Interface mutations in a nanobody designed against N-(5'-phosphoribosyl)anthranilate isomerase

The target is N-(5'-phosphoribosyl)anthranilate isomerase, represented by this sequence: MDERYLLSPVAEQWLTQILSSKAARQGAVIRRKARDVERMVGREAFLAEMRRRGFATVENAGQFVILCNREPIRRLT

The starting nanobody, numbered sequentially along its chain, is: QLQLVESGGGLVQAGGSMRLSCAASRNVPLSDMGWHRQAPGKQRELVAKIYKSSTYYADSVKGRFTISRDNTKNTVYLQMNSLKVEDTAVYYCAAVESGNSRVYWGQGTQVTVSS

The predicted pose of the binder on its target:
């Protein structure tokens, strides 16, 4: 079953664009303003999609920091 | 476990109207709510979504379908007017739980539009 959820075509296109960058495709870290994510996708729908992809996502100072890979995370500080 | 319970589907003649309802089995905070549909042999598509005060509609239903929400009952509705044979599909309610971003789907309700 396709588990994509409550993503409009515009939201899907926007997500594809930000997650298809060279950095994101290489499993790197990207940042996006939380307000932009909420406007383009919706906060919870976006976080649901990150959970589906296995991308750890944290919020700091109004930004989402997205680790575009499924590697384990250890908090060091 | 949270369940979404759909109601209101059935058989209707083209040009007619139908209202779908979807209620959560527990009173938990829900964020995005909406409706998908899947016609035979086709991929499931988002029909309408409500998030806070914002709504989205697929182009094929704009002006004919209206999504609304009763936050006091954790219930989302889809009012479908001017129904066409191509609106025939299984309609699925979906919602995201606030805070944990867990996604829930309803079991689906059949809507059949006859000419």
């Amino acid at each position: 079953m396709d588990e994509r959820y409550l993503l409009s075509p515009v939201a899907e296109q926007w997500l594809t664009q930000i997650l298809s960058s060279k950095a994101a495709r290489q499993g790197a870290v990207i940042r996006r303003k939380a307000r932009d994510v909420e406007r383009m996708v919706g906060r919870e729908a976006f976080l649901a999609e990150m959970r589906r992809r296995g991308f750890a996502t944290v919020e700091n100072a109004g930004q989402f920091v997205i680790l575009c890979n499924r590697e384990p995370i250890r908090r060091l500080t | 476990q949270l369940q979404l319970v759909e109601s209101g589907g059935g058989l209707v003649q083209a040009g007619g109207s139908m209202r779908l309802s979807c209620a959560a089995s527990r009173n938990v905070p829900l964020s995005d709510m909406g409706w998908h549909r899947q016609a035979p042999g086709k991929q499931r598509e988002l029909v309408a979504k409500i998030y806070k005060s914002s709504t989205y509609y697929a182009d094929s239903v704009k002006g004919r379908f209206t999504i609304s929400r009763d936050n006091t009952k954790n219930t989302v509705y889809l009012q479908m007017n001017s129904l066409k044979v191509e609106d025939t599909a299984v309609y699925y309610c979906a919602a995201v739980e606030s805070g944990n971003s867990r996604v829930y789907w309803g079991q689906g309700t059949q809507v059949t539009v006859s000419s």

All structures and judgments of binding are computed predictions, and none has been tested by experiment.

The first variant introduces Asp32Ile and Ser101Tyr into the starting design, which serves as the initial reference. Asp32 in CDR1 rests against target Leu6, while Ser101 in CDR3 hydrogen-bonds to target Glu44 and touches Leu47 and Ala48 on the same helix. The variant is predicted to be a worse binder than the reference. No reliable binding pose emerges, so neither mutation can be singled out.

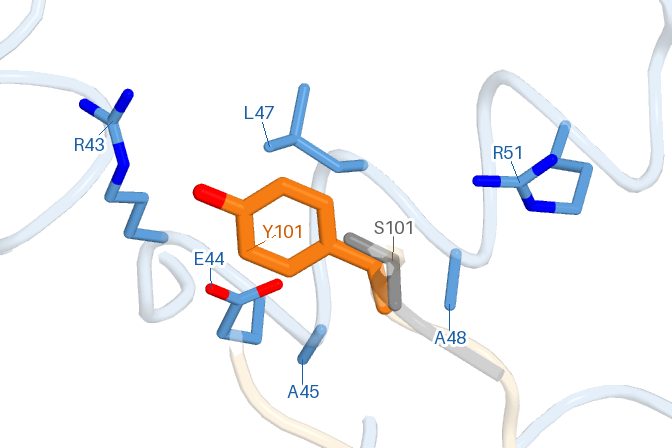
Ser101Tyr is overlaid on the reference pose, with the old side chain gray, the new one orange and target residues, including Glu44, Leu47 and Ala48, blue. Each close-up shows one of several predicted models, with close polar atoms joined by dashes; the text goes by what most predictions agree on, which may be fewer bonds.

Tyr51Ser is paired with Asn100Asp. Tyr51 in CDR2 lies against target Glu38 and Gly42 and hydrogen-bonds to Glu38 and the Arg43 backbone, while the backbone of Asn100 in CDR3 bonds to target Arg51. The modelled interaction suffers. The pose is uncertain, but serine is probably too short to reach the tyrosine's partners.

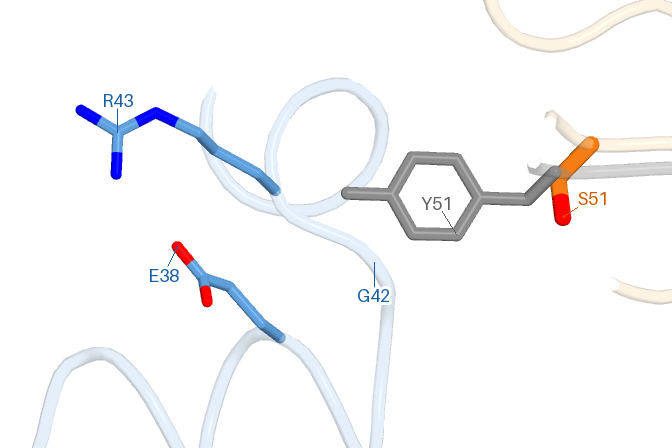
Tyr51Ser is shown with target Glu38, Gly42 and Arg43.

Gly34Ile and Ser101Glu replace a CDR1 glycine that grazes target Leu6 and the serine bonded to target Glu44. This variant is expected to lose affinity. It cannot be placed with confidence, though repulsion between the new glutamate and Glu44 is a plausible cause.

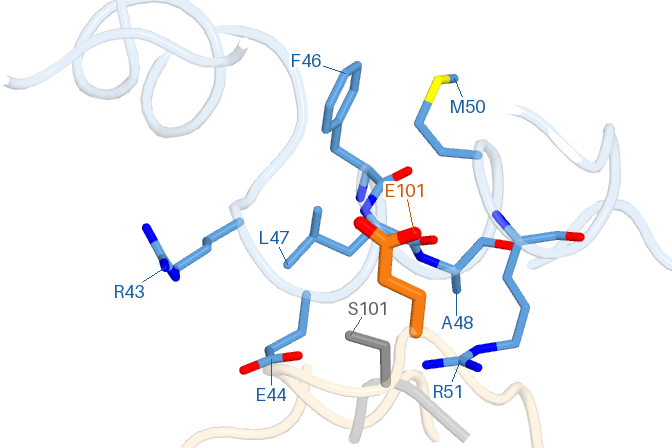
Ser101Glu is overlaid on the reference pose near target Glu44, Leu47, Ala48 and Arg51.

Tyr56Phe removes the hydroxyl from a CDR2 ring lying against target Ser8 and Pro9, and Ser98Asp alters a CDR3 residue at the edge of target Glu44. The pair is predicted to bind less well than the reference. The geometry is unresolved, but an added acid near Glu44 may again contribute.

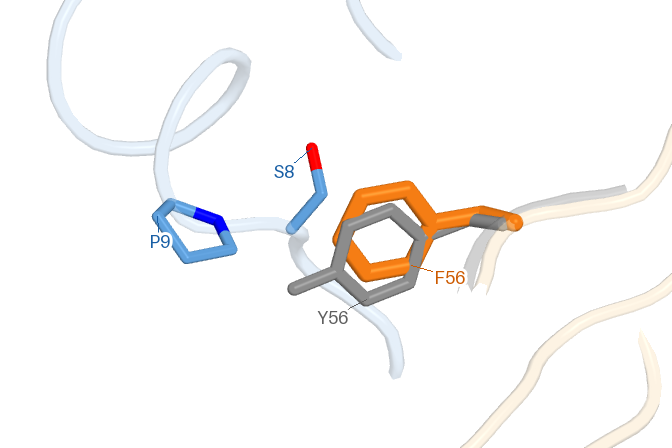
Tyr56Phe is overlaid on the reference pose beside target Ser8 and Pro9.

Ser101Gly, made alone, removes the side chain that contacts target Glu44, Leu47 and Ala48. The modelled interaction benefits greatly, and this variant becomes the reference. Glycine only skims the helix, but binder Ser31 gains a hydrogen bond to target Glu44 and framework His36 now meets target Tyr5. Binder Lys49 loses its bond to the target Val41 backbone, and binder Ala94 leaves target Leu6. Glycine's small size or backbone freedom probably lets the nanobody settle into a better fit.

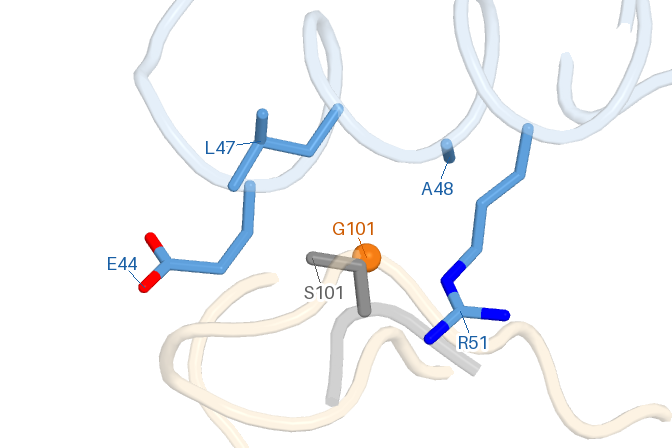
Ser101Gly is shown with target Glu44, Leu47, Ala48 and Arg51.

With Gly101 retained, Val103Trp enlarges a CDR3 residue that sits against target Tyr5. The variant is expected to lose much of its affinity. No dependable pose is found, and the indole may be too large for the space beside Tyr5.

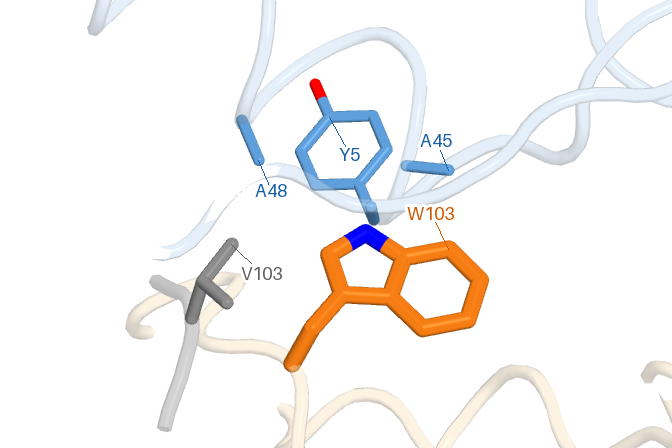
Val103Trp is shown with target Tyr5, Ala45 and Ala48.

Lys49Met and Asn100Trp change a CDR2 lysine in light contact with target Val41 and Ala45 and the asparagine whose backbone bonds to target Arg51. The prediction is a far worse binder than the reference. Without a credible pose, the contacts do not explain the loss.

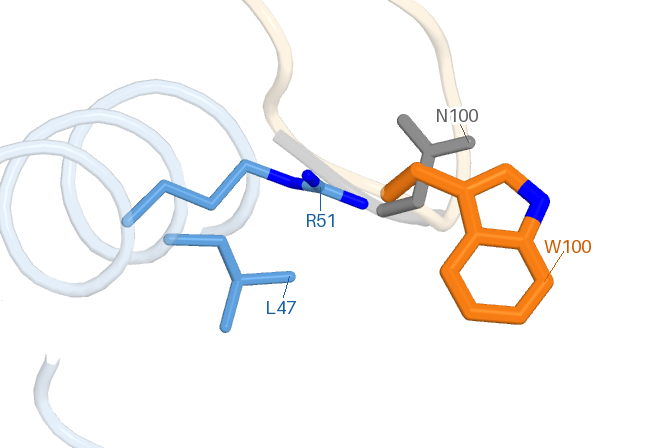
Asn100Trp is overlaid on the reference pose near target Leu47 and Arg51.

Val96Gly and Gly101Tyr redistribute bulk within CDR3, where Val96 touches target Tyr5 and Glu44 and Gly101 skims the helix. The computed interaction suffers severely. Placement is uncertain, but the pair may leave a cavity beside Tyr5 while crowding the helix.

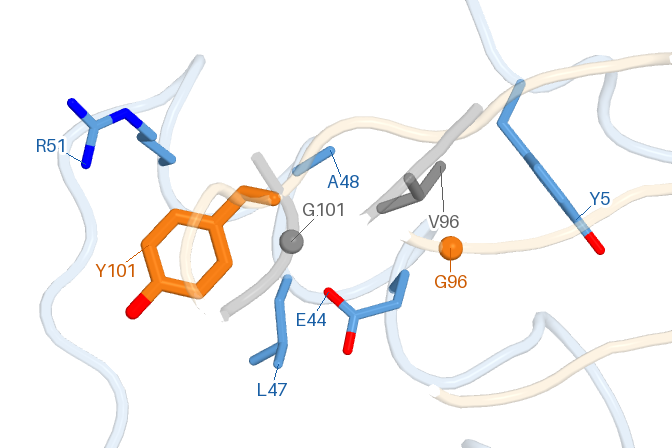
Val96Gly and Gly101Tyr are shown with target Tyr5, Glu44, Leu47, Ala48 and Arg51.

Val103Tyr puts a phenol ring in place of the valine against target Tyr5. Predicted affinity falls steeply. As with tryptophan, no reliable pose results, which suggests that this position lacks room for an aromatic ring.

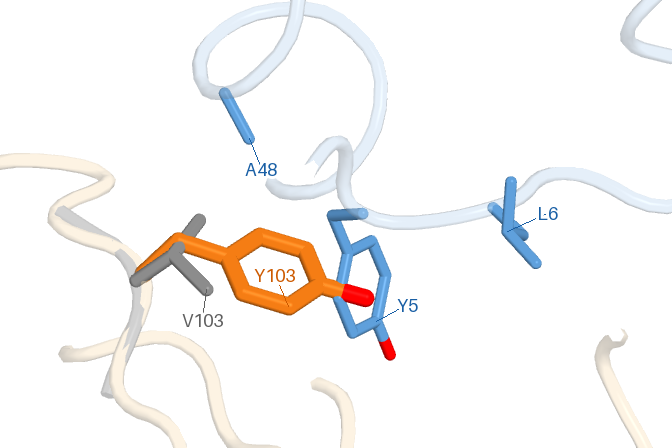
Val103Tyr is overlaid on the reference pose near target Tyr5, Leu6 and Ala48.

Lys52Tyr replaces the CDR2 lysine that forms a salt bridge with target Glu38. The variant is modelled as a much poorer binder than the reference. Its contacts cannot be assigned, but a neutral tyrosine cannot supply the charge pair, whose loss is the likely cause.

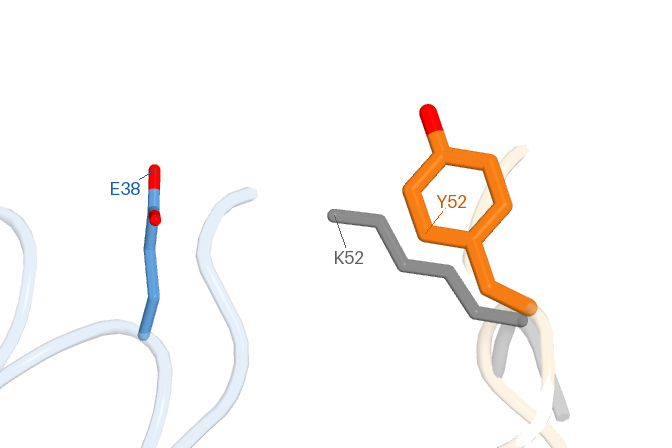
Lys52Tyr is shown with target Glu38.

Tyr51Lys and Val103Met alter the tyrosine spanning target Glu38, Gly42 and Arg43 and the valine beside target Tyr5. The predicted interaction suffers greatly, and the pose is undetermined. Lysine could in principle complement Glu38, but it may not replace the tyrosine's contacts, or methionine may fit poorly beside Tyr5.

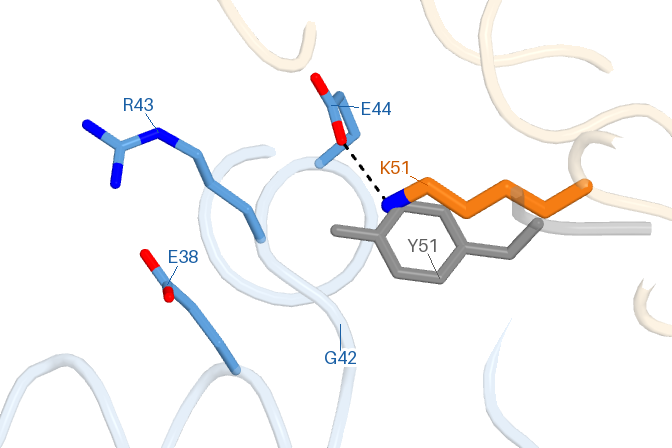
Tyr51Lys is shown with target Glu38, Gly42, Arg43 and Glu44.

Lys52Asn and Ala94Thr change the partner of target Glu38 and a CDR3 alanine touching target Tyr5. A large loss of affinity is expected. There is no trustworthy pose, though the result again fits a need for positive charge at position 52, and threonine may add its own penalty.

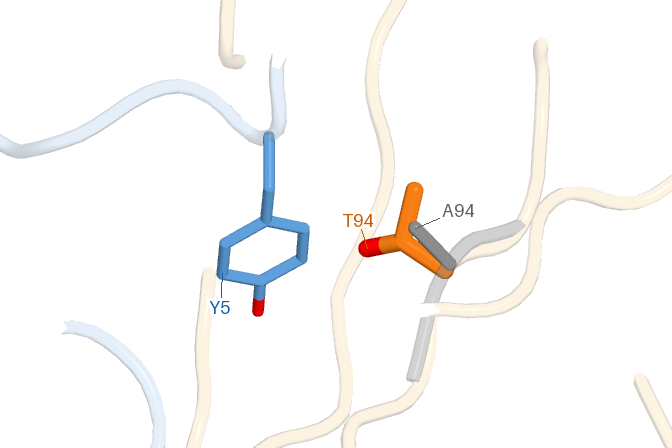
Ala94Thr is overlaid on the reference pose beside target Tyr5.

Ala94Ile alone enlarges that same alanine next to target Tyr5. The variant is predicted to bind far worse than the reference. Isoleucine contacts target Tyr5 and Leu6, and binder His36 gains a hydrogen bond to the Tyr5 backbone, but binder Val96 loses contact with Tyr5. The branched side chain may displace the tyrosine from a better position, a cost that the added contacts do not repay.

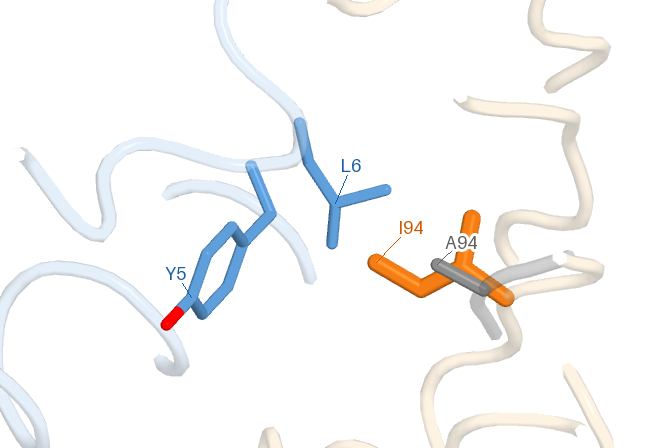
Ala94Ile is shown with target Tyr5 and Leu6.

Ser31Tyr and Met33Phe bring aromatic rings into CDR1, where Ser31 hydrogen-bonds to target Glu44 and Met33 scarcely reaches target Tyr5. The modelled interaction suffers heavily. No clear pose remains, and either the lost serine bond or the added bulk could be responsible.

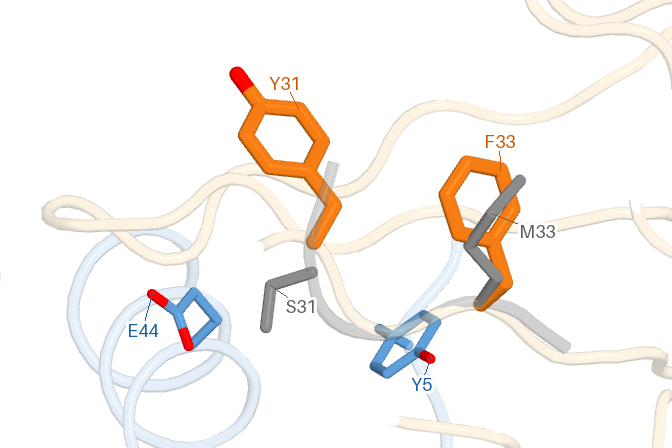
Ser31Tyr and Met33Phe are overlaid on the reference pose near target Tyr5 and Glu44.

Asp32Gly removes a side chain that, in the current reference, both touches and hydrogen-bonds to target Tyr5. The variant is expected to lose a great deal of affinity. It cannot be placed reliably, perhaps because Tyr5 loses a polar partner or because glycine loosens CDR1.

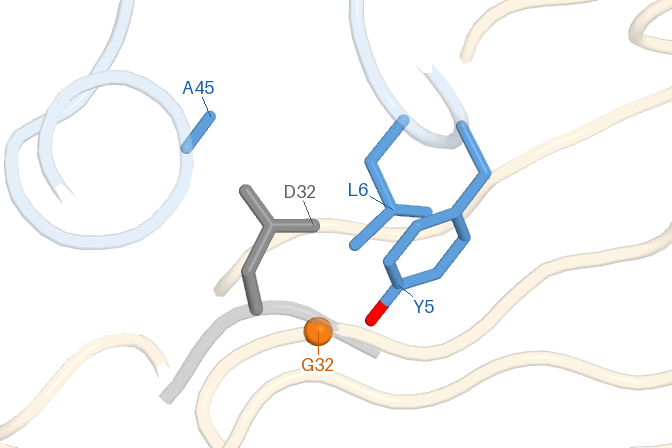
Asp32Gly is shown with target Tyr5, Leu6 and Ala45.

Tyr51Arg and Val96Ile replace the tyrosine bonded to target Glu38 and the Arg43 backbone and the valine touching target Tyr5 and Glu44. The variant is predicted to be a better binder and becomes the new reference. Binder Arg51 forms salt bridges with both target Glu38 and Glu44 while keeping the Gly42 contact. Ile96 retains the valine's partners and also reaches target Ala45 and Ala48, although binder Ser31 loses its hydrogen bond to Glu44. Charge complementarity and fuller hydrophobic packing may both help, but their contributions cannot be separated.

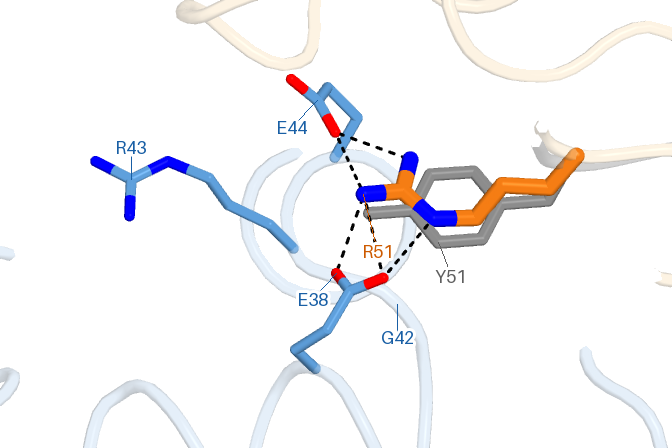
Tyr51Arg is shown with target Glu38, Gly42, Arg43 and Glu44.

Arg51Phe and Gly101Tyr then replace the arginine bridging target Glu38 and Glu44 and the glycine facing the helix. The computed interaction suffers greatly. Phe51 rests on target Glu44, and Tyr101 lies against Glu44, Leu47 and Ala48. Binder His36 gains a hydrogen bond to the target Leu6 backbone, and binder Asp32 no longer sits close to the like charge of Glu44. However, binder Lys52 loses its salt bridge to target Glu38, and binder Tyr56 leaves target Pro9. The loss of the CDR2 salt bridges probably outweighs the gains, and Tyr101 may shift the nanobody.

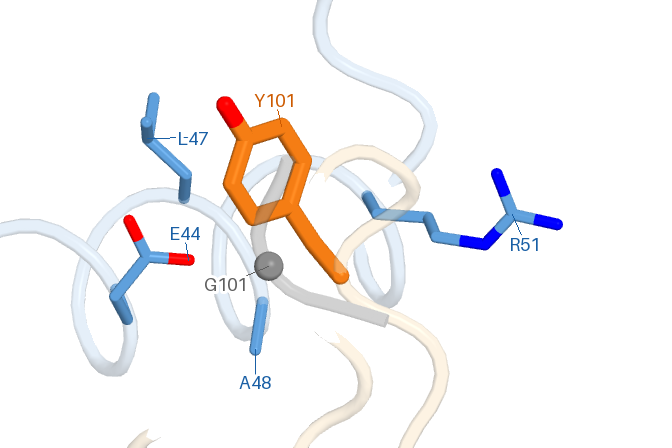
Gly101Tyr is shown with target Glu44, Leu47, Ala48 and Arg51.

Asp32Gly and Arg102Phe change the aspartate, which in this reference lies near the negative charge of target Glu44, and a CDR3 arginine that brushes target Arg51. Predicted affinity drops sharply, with no convincing pose. Both mutations remove a possible repulsion, so the contacts do not explain the result, although Asp32 may support the shape of CDR1.

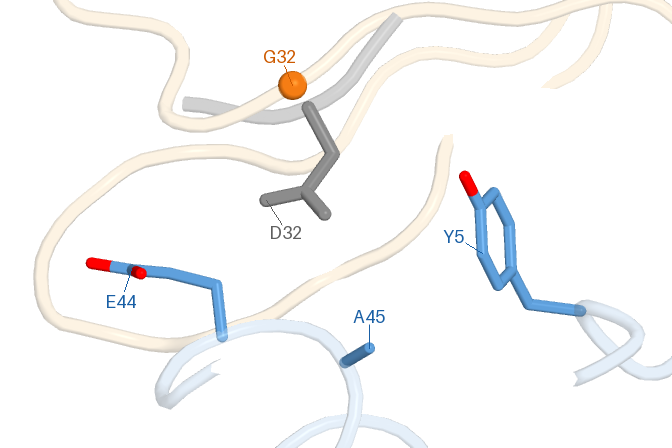
Asp32Gly is overlaid on the reference pose near target Tyr5, Glu44 and Ala45.

The best design overall carries Tyr51Arg, Val96Ile and Ser101Gly. It has a confidently modelled interface and is predicted to bind far better than the starting nanobody. Its sequence is: QLQLVESGGGLVQAGGSMRLSCAASRNVPLSDMGWHRQAPGKQRELVAKIRKSSTYYADSVKGRFTISRDNTKNTVYLQMNSLKVEDTAVYYCAAIESGNGRVYWGQGTQVTVSS

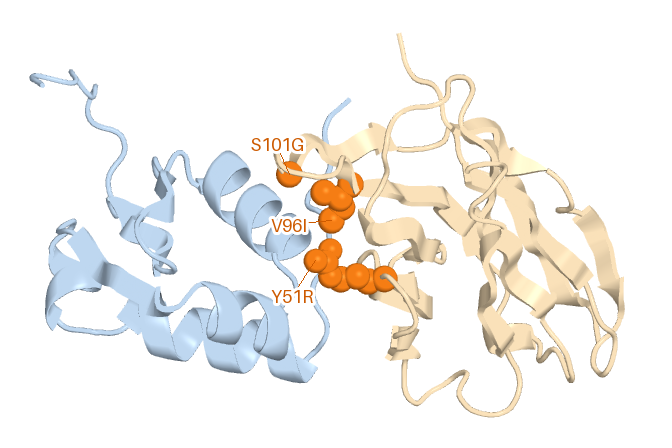
The final complex is shown with the target pale blue, the binder pale orange and the side chains that differ from the start as orange spheres.

The predictions favor a binder that meets the target's acidic Glu38 and Glu44 with positive charge, supplied here by Arg51 and Lys52 of CDR2. Against the target helix from Glu44 to Arg51, they favor glycine at binder position 101 and a branched aliphatic residue at 96, with the backbones of binder Gly99 and Asn100 providing hydrogen bonds. The benefit of Gly101 is seen in isolation, whereas binder Arg51 and Ile96 are supported only as a pair.

The target's N-terminal segment is held mainly by packing. Binder His36, Lys49, Ala94, Ile96, Val103 and Trp105 surround target Tyr5, framework Arg44 and Leu46 cover target Leu6, and binder Tyr56 meets target Ser8 and Pro9. Here the predictions favor compact side chains, alanine at 94 and valine at 103. They disfavor enlarging either one, removing the charge at 52 or reducing Asp32 to glycine. On the weaker evidence of paired mutations, they also disfavor tyrosine at 101 and new acidic residues in CDR3 near target Glu44.